# A minibinder for a DUF768 domain-containing protein

Our target was a DUF768 domain-containing protein from Hyphomicrobiales.

Target sequence: MNNAQMVKCFNEWMRRYIEEPGRFEAEFQSVNQFLADEADGREPTYGESCTALMQRIAEECPVG

Starting binder: SPEKVAKLKEILEETKDLLVELFDIKISKIEDPEVRERAEKLKELLVRLIDAVDNDAEKIDERGVINKPLEVFLKIKNKLKRLVKAA

Computed backbone of the complex, before any changes:
């Protein structure tokens, strides 16, 4: 992926989160549910959940 | 591992600085004040996520899983460097 494609991808990502109120909260709840389902009864810390959310966000705009 | 905690906090601070720089560039080009306000709130939310990882770094290290945020945020930092350079 060249720089122009990466900028376009980021602009689309930014637009989605600006135009869809509540999308951030929905993604965060989805991440927390996924981590809870995988946990052996051990709940992730807030920082671990935030790391997983940031990873998911970064993956929504793949860079090749 | 106090070394890994210190490294993570360094990467997180660098990532936060780049993210703020990128958003400030993009926001400066937004004409609609309602859209601009929502972009500012998105920036603030992302900064708060980074701060949450920073505040939890010692606990994450104690739980033996600090390599995950080290890898995630190094990749995010490198992506942000490219975006800022291209902005």
């Amino acid at each position: 992926m060249n720089n122009a494609q990466m900028v376009k991808c980021f602009n689309e990502w930014m637009r989605r989160y600006i135009e869809e109120p509540g999308r951030f909260e929905a993604e965060f709840q989805s991440v927390n549910q996924f981590l809870a389902d995988e946990a052996d009864g051990r709940e992730p810390t807030y920082g671990e959940s935030c790391t997983a959310l940031m990873q998911r966000i970064a993956e929504e705009c793949p860079v090749g | 591992s106090p070394e890994k905690v210190a490294k993570l906090k360094e990467i997180l601070e660098e990532t936060k600085d780049l993210l703020v720089e990128l958003f400030d560039i993009k926001i400066s080009k937004i004409e609609d004040p309602e859209v601009r306000e929502r972009a500012e709130k998105l920036k603030e939310l992302l900064v708060r996520l980074i701060d949450a990882v920073d505040n939890d770094a010692e606990k994450i290290d104690e739980r033996g899983v600090i390599n995950k945020p080290l890898e995630v945020f190094l990749k995010i930092k490198n992506k942000l460097k490219r975006l800022v350079k291209a902005a």

Nobody measured binding here; every structure and outcome was a computed prediction.

## The second and third binder helices

We began with L46M+K79L, and predicted affinity stayed about the same. On the binder's second helix, Leu46 had only grazed target Trp13, Phe24, Met54 and Ile57, whereas methionine settled against them. On the third helix, Leu79 kept target Met6 but lost the lysine's contact with Val63 and its hydrogen bond to the Ala58 backbone. Perhaps gain and loss cancelled. The starting design remained the current lead.

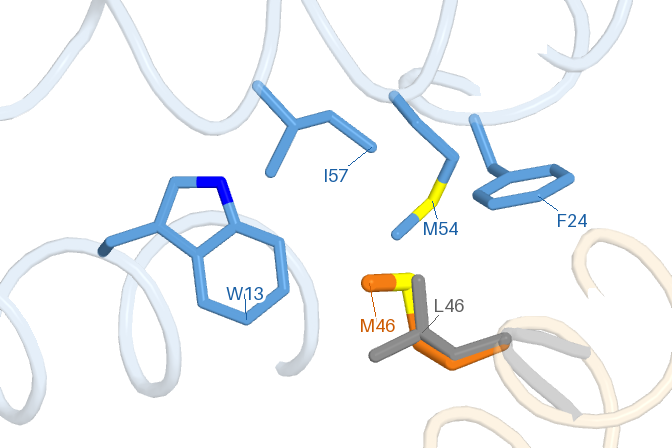
L46M, with the old side chain gray, the new one orange, and target Trp13, Phe24, Met54 and Ile57 blue. Only one of the repeated predictions is pictured each time, with dashes for its possible hydrogen bonds; the text goes by what most predictions agree on, which may be fewer bonds.

Round two, L42G+V72Y, was strongly disfavored by the calculation. Binder Leu42 had rested against target Trp13, Tyr17 and Phe24, and binder Val72 against target Thr51 and Gln55. The variant could not be placed reliably, so we can only infer that glycine left the aromatic patch uncovered, or that tyrosine was too bulky.

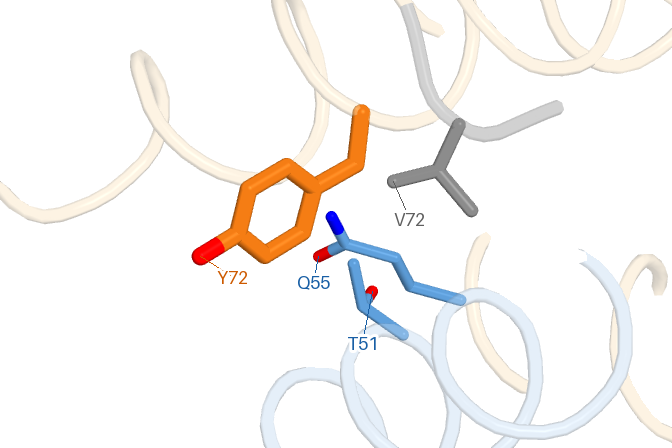
V72Y beside target Thr51 and Gln55.

Next came V53H+R63H, and predicted affinity fell sharply. Binder Val53 had sat against target Gly47 and Cys50, while binder Arg63 lay along target Thr45 and formed a salt bridge with Glu48. No dependable complex emerged. Histidine may have crowded the first site, and, being shorter than arginine and mostly neutral, may have served the second poorly.

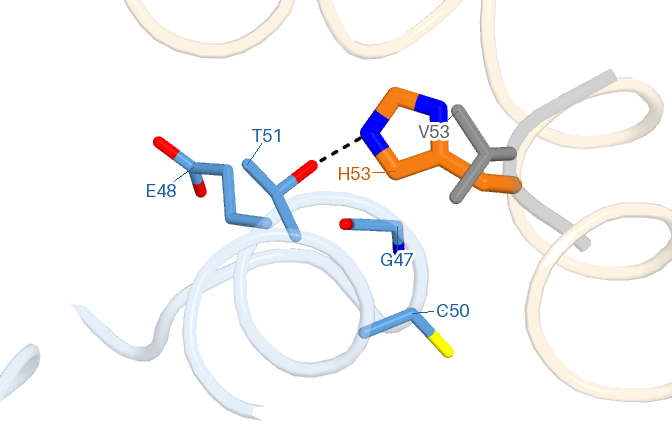
V53H among target Gly47, Glu48, Cys50 and Thr51.

In round four, L42E+K68N was less likely to bind, by the model. Its position on the target was uncertain, but a charged glutamate would plausibly suit the aromatic surroundings of binder Leu42 badly. The shorter asparagine might also have missed the hydrogen bond that binder Lys68 made to target Gln55.

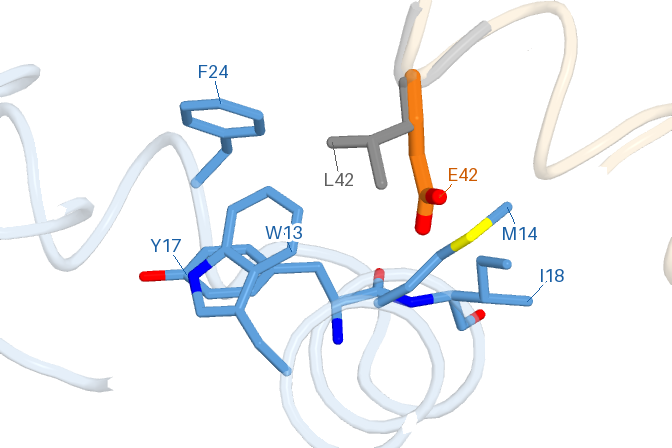
L42E, overlaid on the earlier design's pose, near target Trp13, Tyr17 and Phe24.

Round five brought L22S+L46K, which was expected to reduce affinity greatly. Leu22, on the binder's first helix, had covered target Phe10, and serine offered little nonpolar surface in exchange. Lysine at binder position 46 would have put a charge by the hydrophobic patch where methionine had fitted. Without a trustworthy structure, either explanation remained possible.

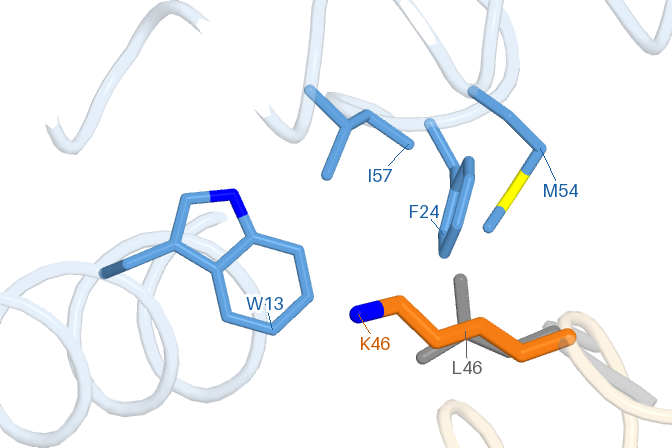
L46K, overlaid on the earlier design's pose, near target Trp13, Phe24, Met54 and Ile57.

## Around target Gly47 and the ends of the target chain

I60K+K79E, in round six, was far inferior by the score. Binder Ile60 had lain against target Gly47, and the variant found no convincing arrangement. Lysine may have been costly to bury there. Glutamate at binder position 79, meanwhile, would have brought a negative charge toward target Met6, Val63 and the Ala58 backbone.

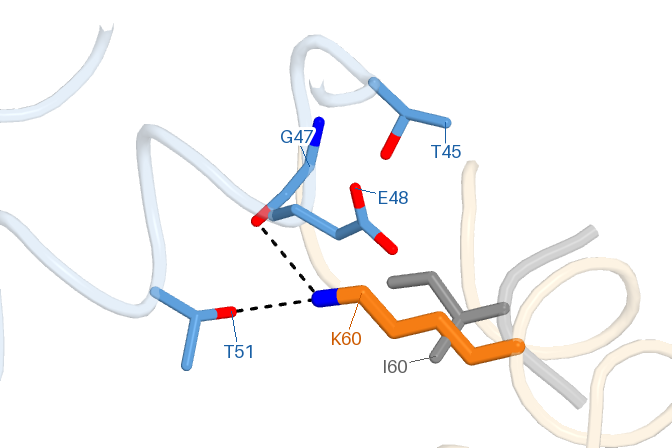
I60K with target Thr45, Gly47, Glu48 and Thr51.

With K68L+K79Y in round seven, predicted affinity was essentially unchanged, and the current lead stayed. Binder position 68 exchanged its hydrogen bond to target Gln55 for contact with Thr51. Binder Tyr79 still touched target Met6 and Val63, but no longer bonded to the Ala58 backbone. Those hydrogen bonds therefore looked replaceable.

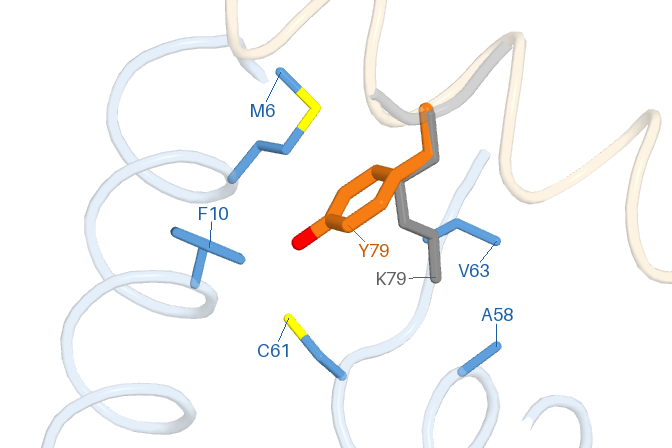
K79Y near target Met6, Phe10, Ala58, Cys61 and Val63.

The calculation heavily disfavored round eight, D56I+R82K. Binder Asp56 had hydrogen-bonded to target Thr45 and the Gly47 backbone, at the start of a helix, where exposed amides often welcome an aspartate. Isoleucine cannot make such bonds. Binder Arg82 had bonded to target Asn3 and the Met1 backbone, which lysine might not reproduce. The modelled complex was too uncertain to show what was lost.

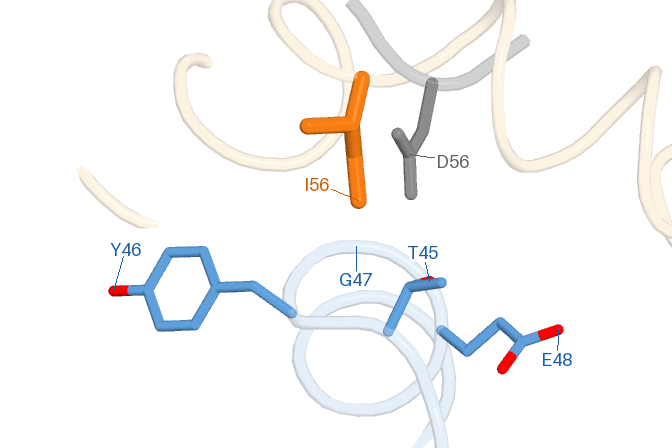
D56I beside target Thr45, Tyr46, Gly47 and Glu48.

## The target's aromatic face and its neighbors

Round nine was a single mutation, L42M, and the calculation had no real preference, so leucine stayed. Methionine kept target Trp13 and traded Tyr17 and Phe24 for Met14. Farther away, binder Leu83 gained target Val63, while binder Lys79 lost target Met6 and binder Arg82 lost its hydrogen bonds. Set beside glycine and glutamate, this suggested that position 42 suited a sizeable hydrophobic side chain.

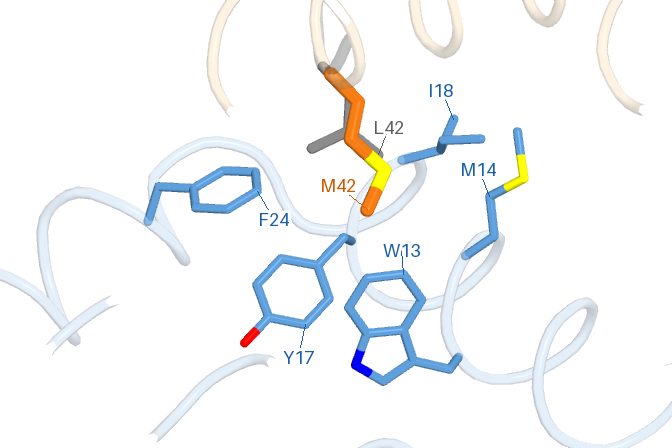
L42M among target Trp13, Met14, Tyr17, Ile18 and Phe24.

For K26Y+V53Y, in round ten, predicted affinity decreased steeply. Lys26, on the binder's first helix, had stretched across target Phe10 and Met14 and hydrogen-bonded to Asn11. No reliable placement was found. As in round three, a ring had replaced binder Val53, hinting at limited room by target Gly47 and Cys50, though neither round isolated that change.

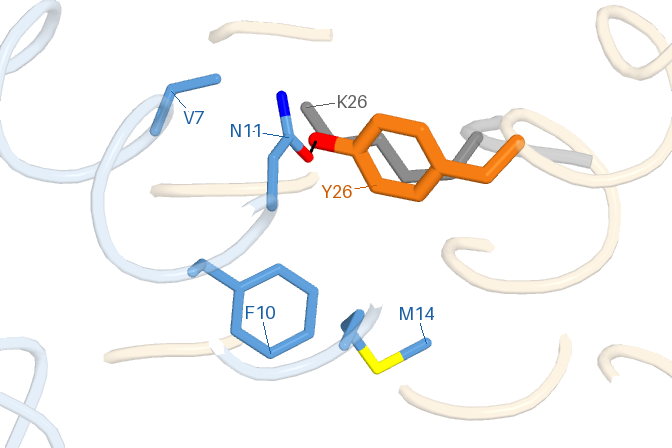
K26Y near target Val7, Phe10, Asn11 and Met14.

In round eleven, L45K+N78E increased predicted affinity and became the current lead. On the second helix, binder Lys45 preserved leucine's contact with target Phe24 and added a salt bridge to Glu25. Notice how lysine can serve both neighbors, with a nonpolar stem and a charged tip. Binder Leu49 also gained target Phe28, while binder Lys79 lost target Met6. Position 78, on the third helix, made no lasting target contact before or after, so the salt bridge was the likelier explanation, but the mutations were never separated.

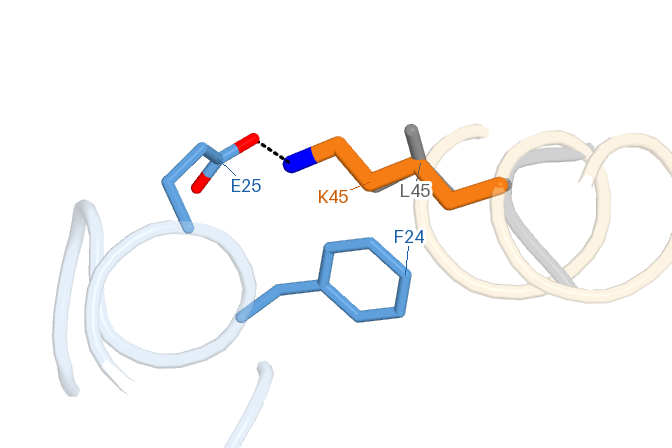
L45K beside target Phe24 and Glu25.

## The far end of the third binder helix

Built on that lead, round twelve's R82V+L83W was inferior by the score. Binder Val82 kept target Met6 but gave up arginine's hydrogen bonds to Met1 and Asn3. Binder Trp83 retained target Met6 and Phe10, exchanged Val7 for Cys61, and bonded to the Met6 backbone. More distant contacts with target Ile18, Phe28 and Glu43 also slipped. The missing bonds, or a shift caused by the large ring, may have outweighed the gains.

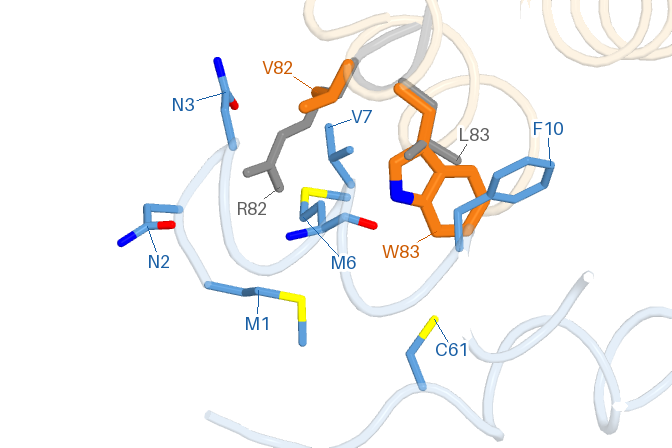
R82V+L83W with target Met1, Asn3, Met6, Val7, Phe10 and Cys61.

Round thirteen, I76V alone, was expected to enhance affinity and was carried forward. The smaller valine kept target Met54 and let go of Ala58. Elsewhere, binder Leu46 gained target Trp13 and binder Leu49 lost target Phe28. Trimming the side chain may have let the helices settle differently, but the contacts gave no clear explanation.

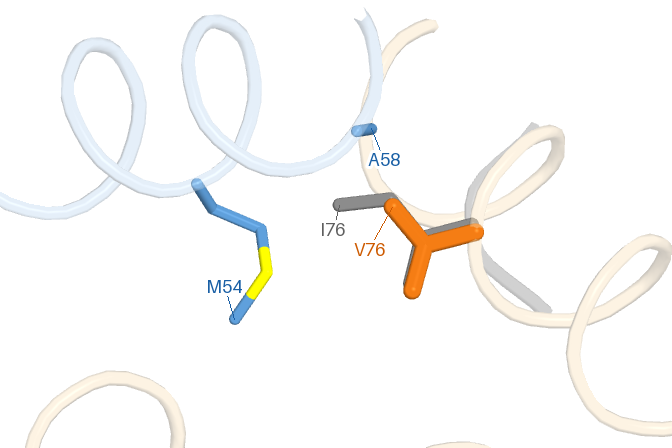
I76V beside target Met54 and Ala58.

## The first and second binder helices

The calculation favored A52G+I60L in round fourteen, making it the current lead. Binder Ala52 had touched target Tyr46 and Cys50, which glycine hardly reached. Binder Leu60 kept target Gly47 and extended to Glu48. Along the same helix, binder Leu42, Leu46 and Leu49 gained target Met14, Phe24 and Phe28, respectively. A closer seating of the helix seemed plausible, although either mutation could have been responsible.

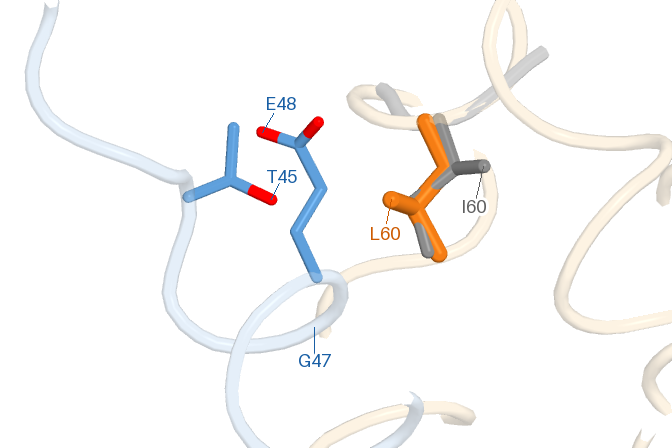
I60L with target Thr45, Gly47 and Glu48.

Then, with K26Y+D56H in round fifteen, predicted affinity decreased. Binder Tyr26 touched target Phe10, Asn11 and Met14 but lacked lysine's hydrogen bond. Binder His56 leaned on target Tyr46, without aspartate's bonds to Thr45 and Gly47. The three leucines lost their recent gains, while other contacts appeared at target Trp13, Met54 and Ile57. The new packing apparently could not make up for these losses.

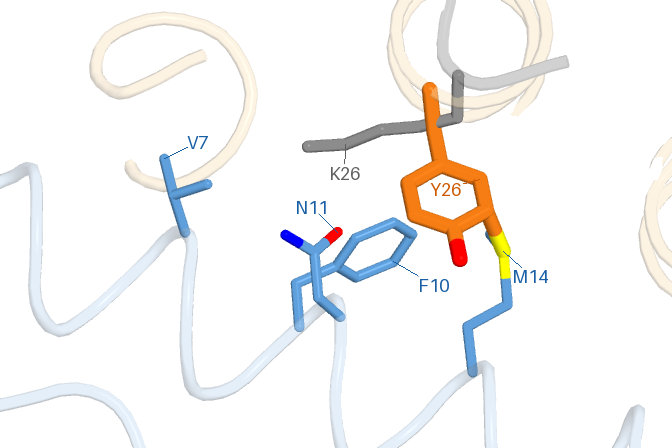
K26Y among target Val7, Phe10, Asn11 and Met14.

Round sixteen, L22F+L49Q, was less likely to bind, by the model. Binder Phe22 met target Phe10 as leucine had, although binder Leu83 lost its own contact with that ring. Binder Gln49 retained target Phe24, Phe28 and Cys50 but lost Leu53 and Met54. A polar amide probably suited this hydrophobic hollow poorly, though the larger residue at position 22 may have contributed.

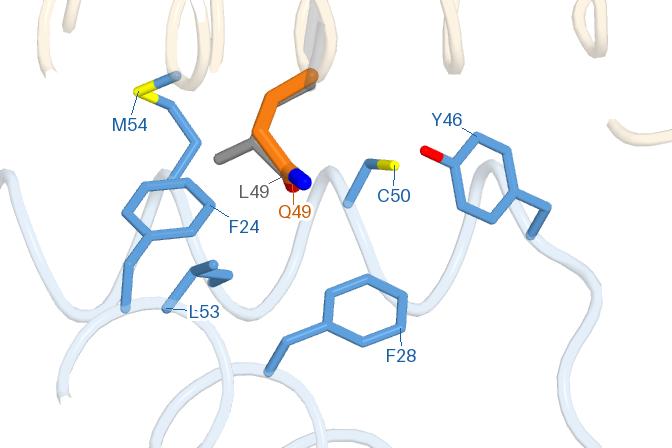
L49Q among target Phe24, Phe28, Cys50, Leu53 and Met54.

## The whole interface

The best design overall came from round fourteen and carried L45K+A52G+I60L+I76V+N78E. Its predicted affinity was far above that of the starting binder, and its interface was modelled with confidence.

Final binder: SPEKVAKLKEILEETKDLLVELFDIKISKIEDPEVRERAEKLKEKLVRLIDGVDNDAEKLDERGVINKPLEVFLKVKEKLKRLVKAA

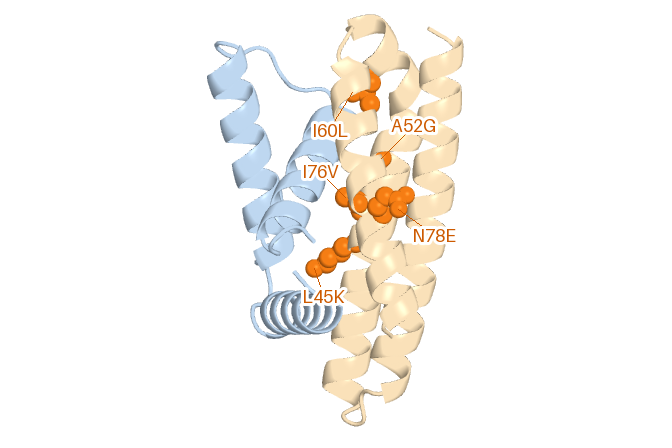
The final complex, with the target pale blue, the binder pale orange, and side chains that differ from the start as orange spheres.

So what did this target want? The predictions favored a hydrophobic center: binder Leu42, Leu46 and Leu49 against the target surface formed by Trp13, Tyr17, Phe24 and Met54, with methionine tolerated at 42 and apparently at 46. Binder Leu22, Phe23 and Leu83 covered target Phe10. Compact side chains were favored nearby, with valine at binder positions 53, 72 and 76, and Gly52 together with Leu60.

Around that center, the predictions favored matched polar partners: binder Lys26 for target Asn11, Lys45 for target Glu25, Asp56 for target Thr45 and Gly47, Arg63 for target Glu48, and Arg82 for the target's amino terminus. Binder positions 68 and 79 appeared to tolerate hydrophobic replacements.

The warnings were less certain, because they all came from paired mutations. The calculation disfavored designs with charged or polar residues at binder positions 22, 42, 46, 49 or 60, glycine at 42, glutamate at 79, bulky rings at 22, 53, 72 or 83, or a replacement for Asp56.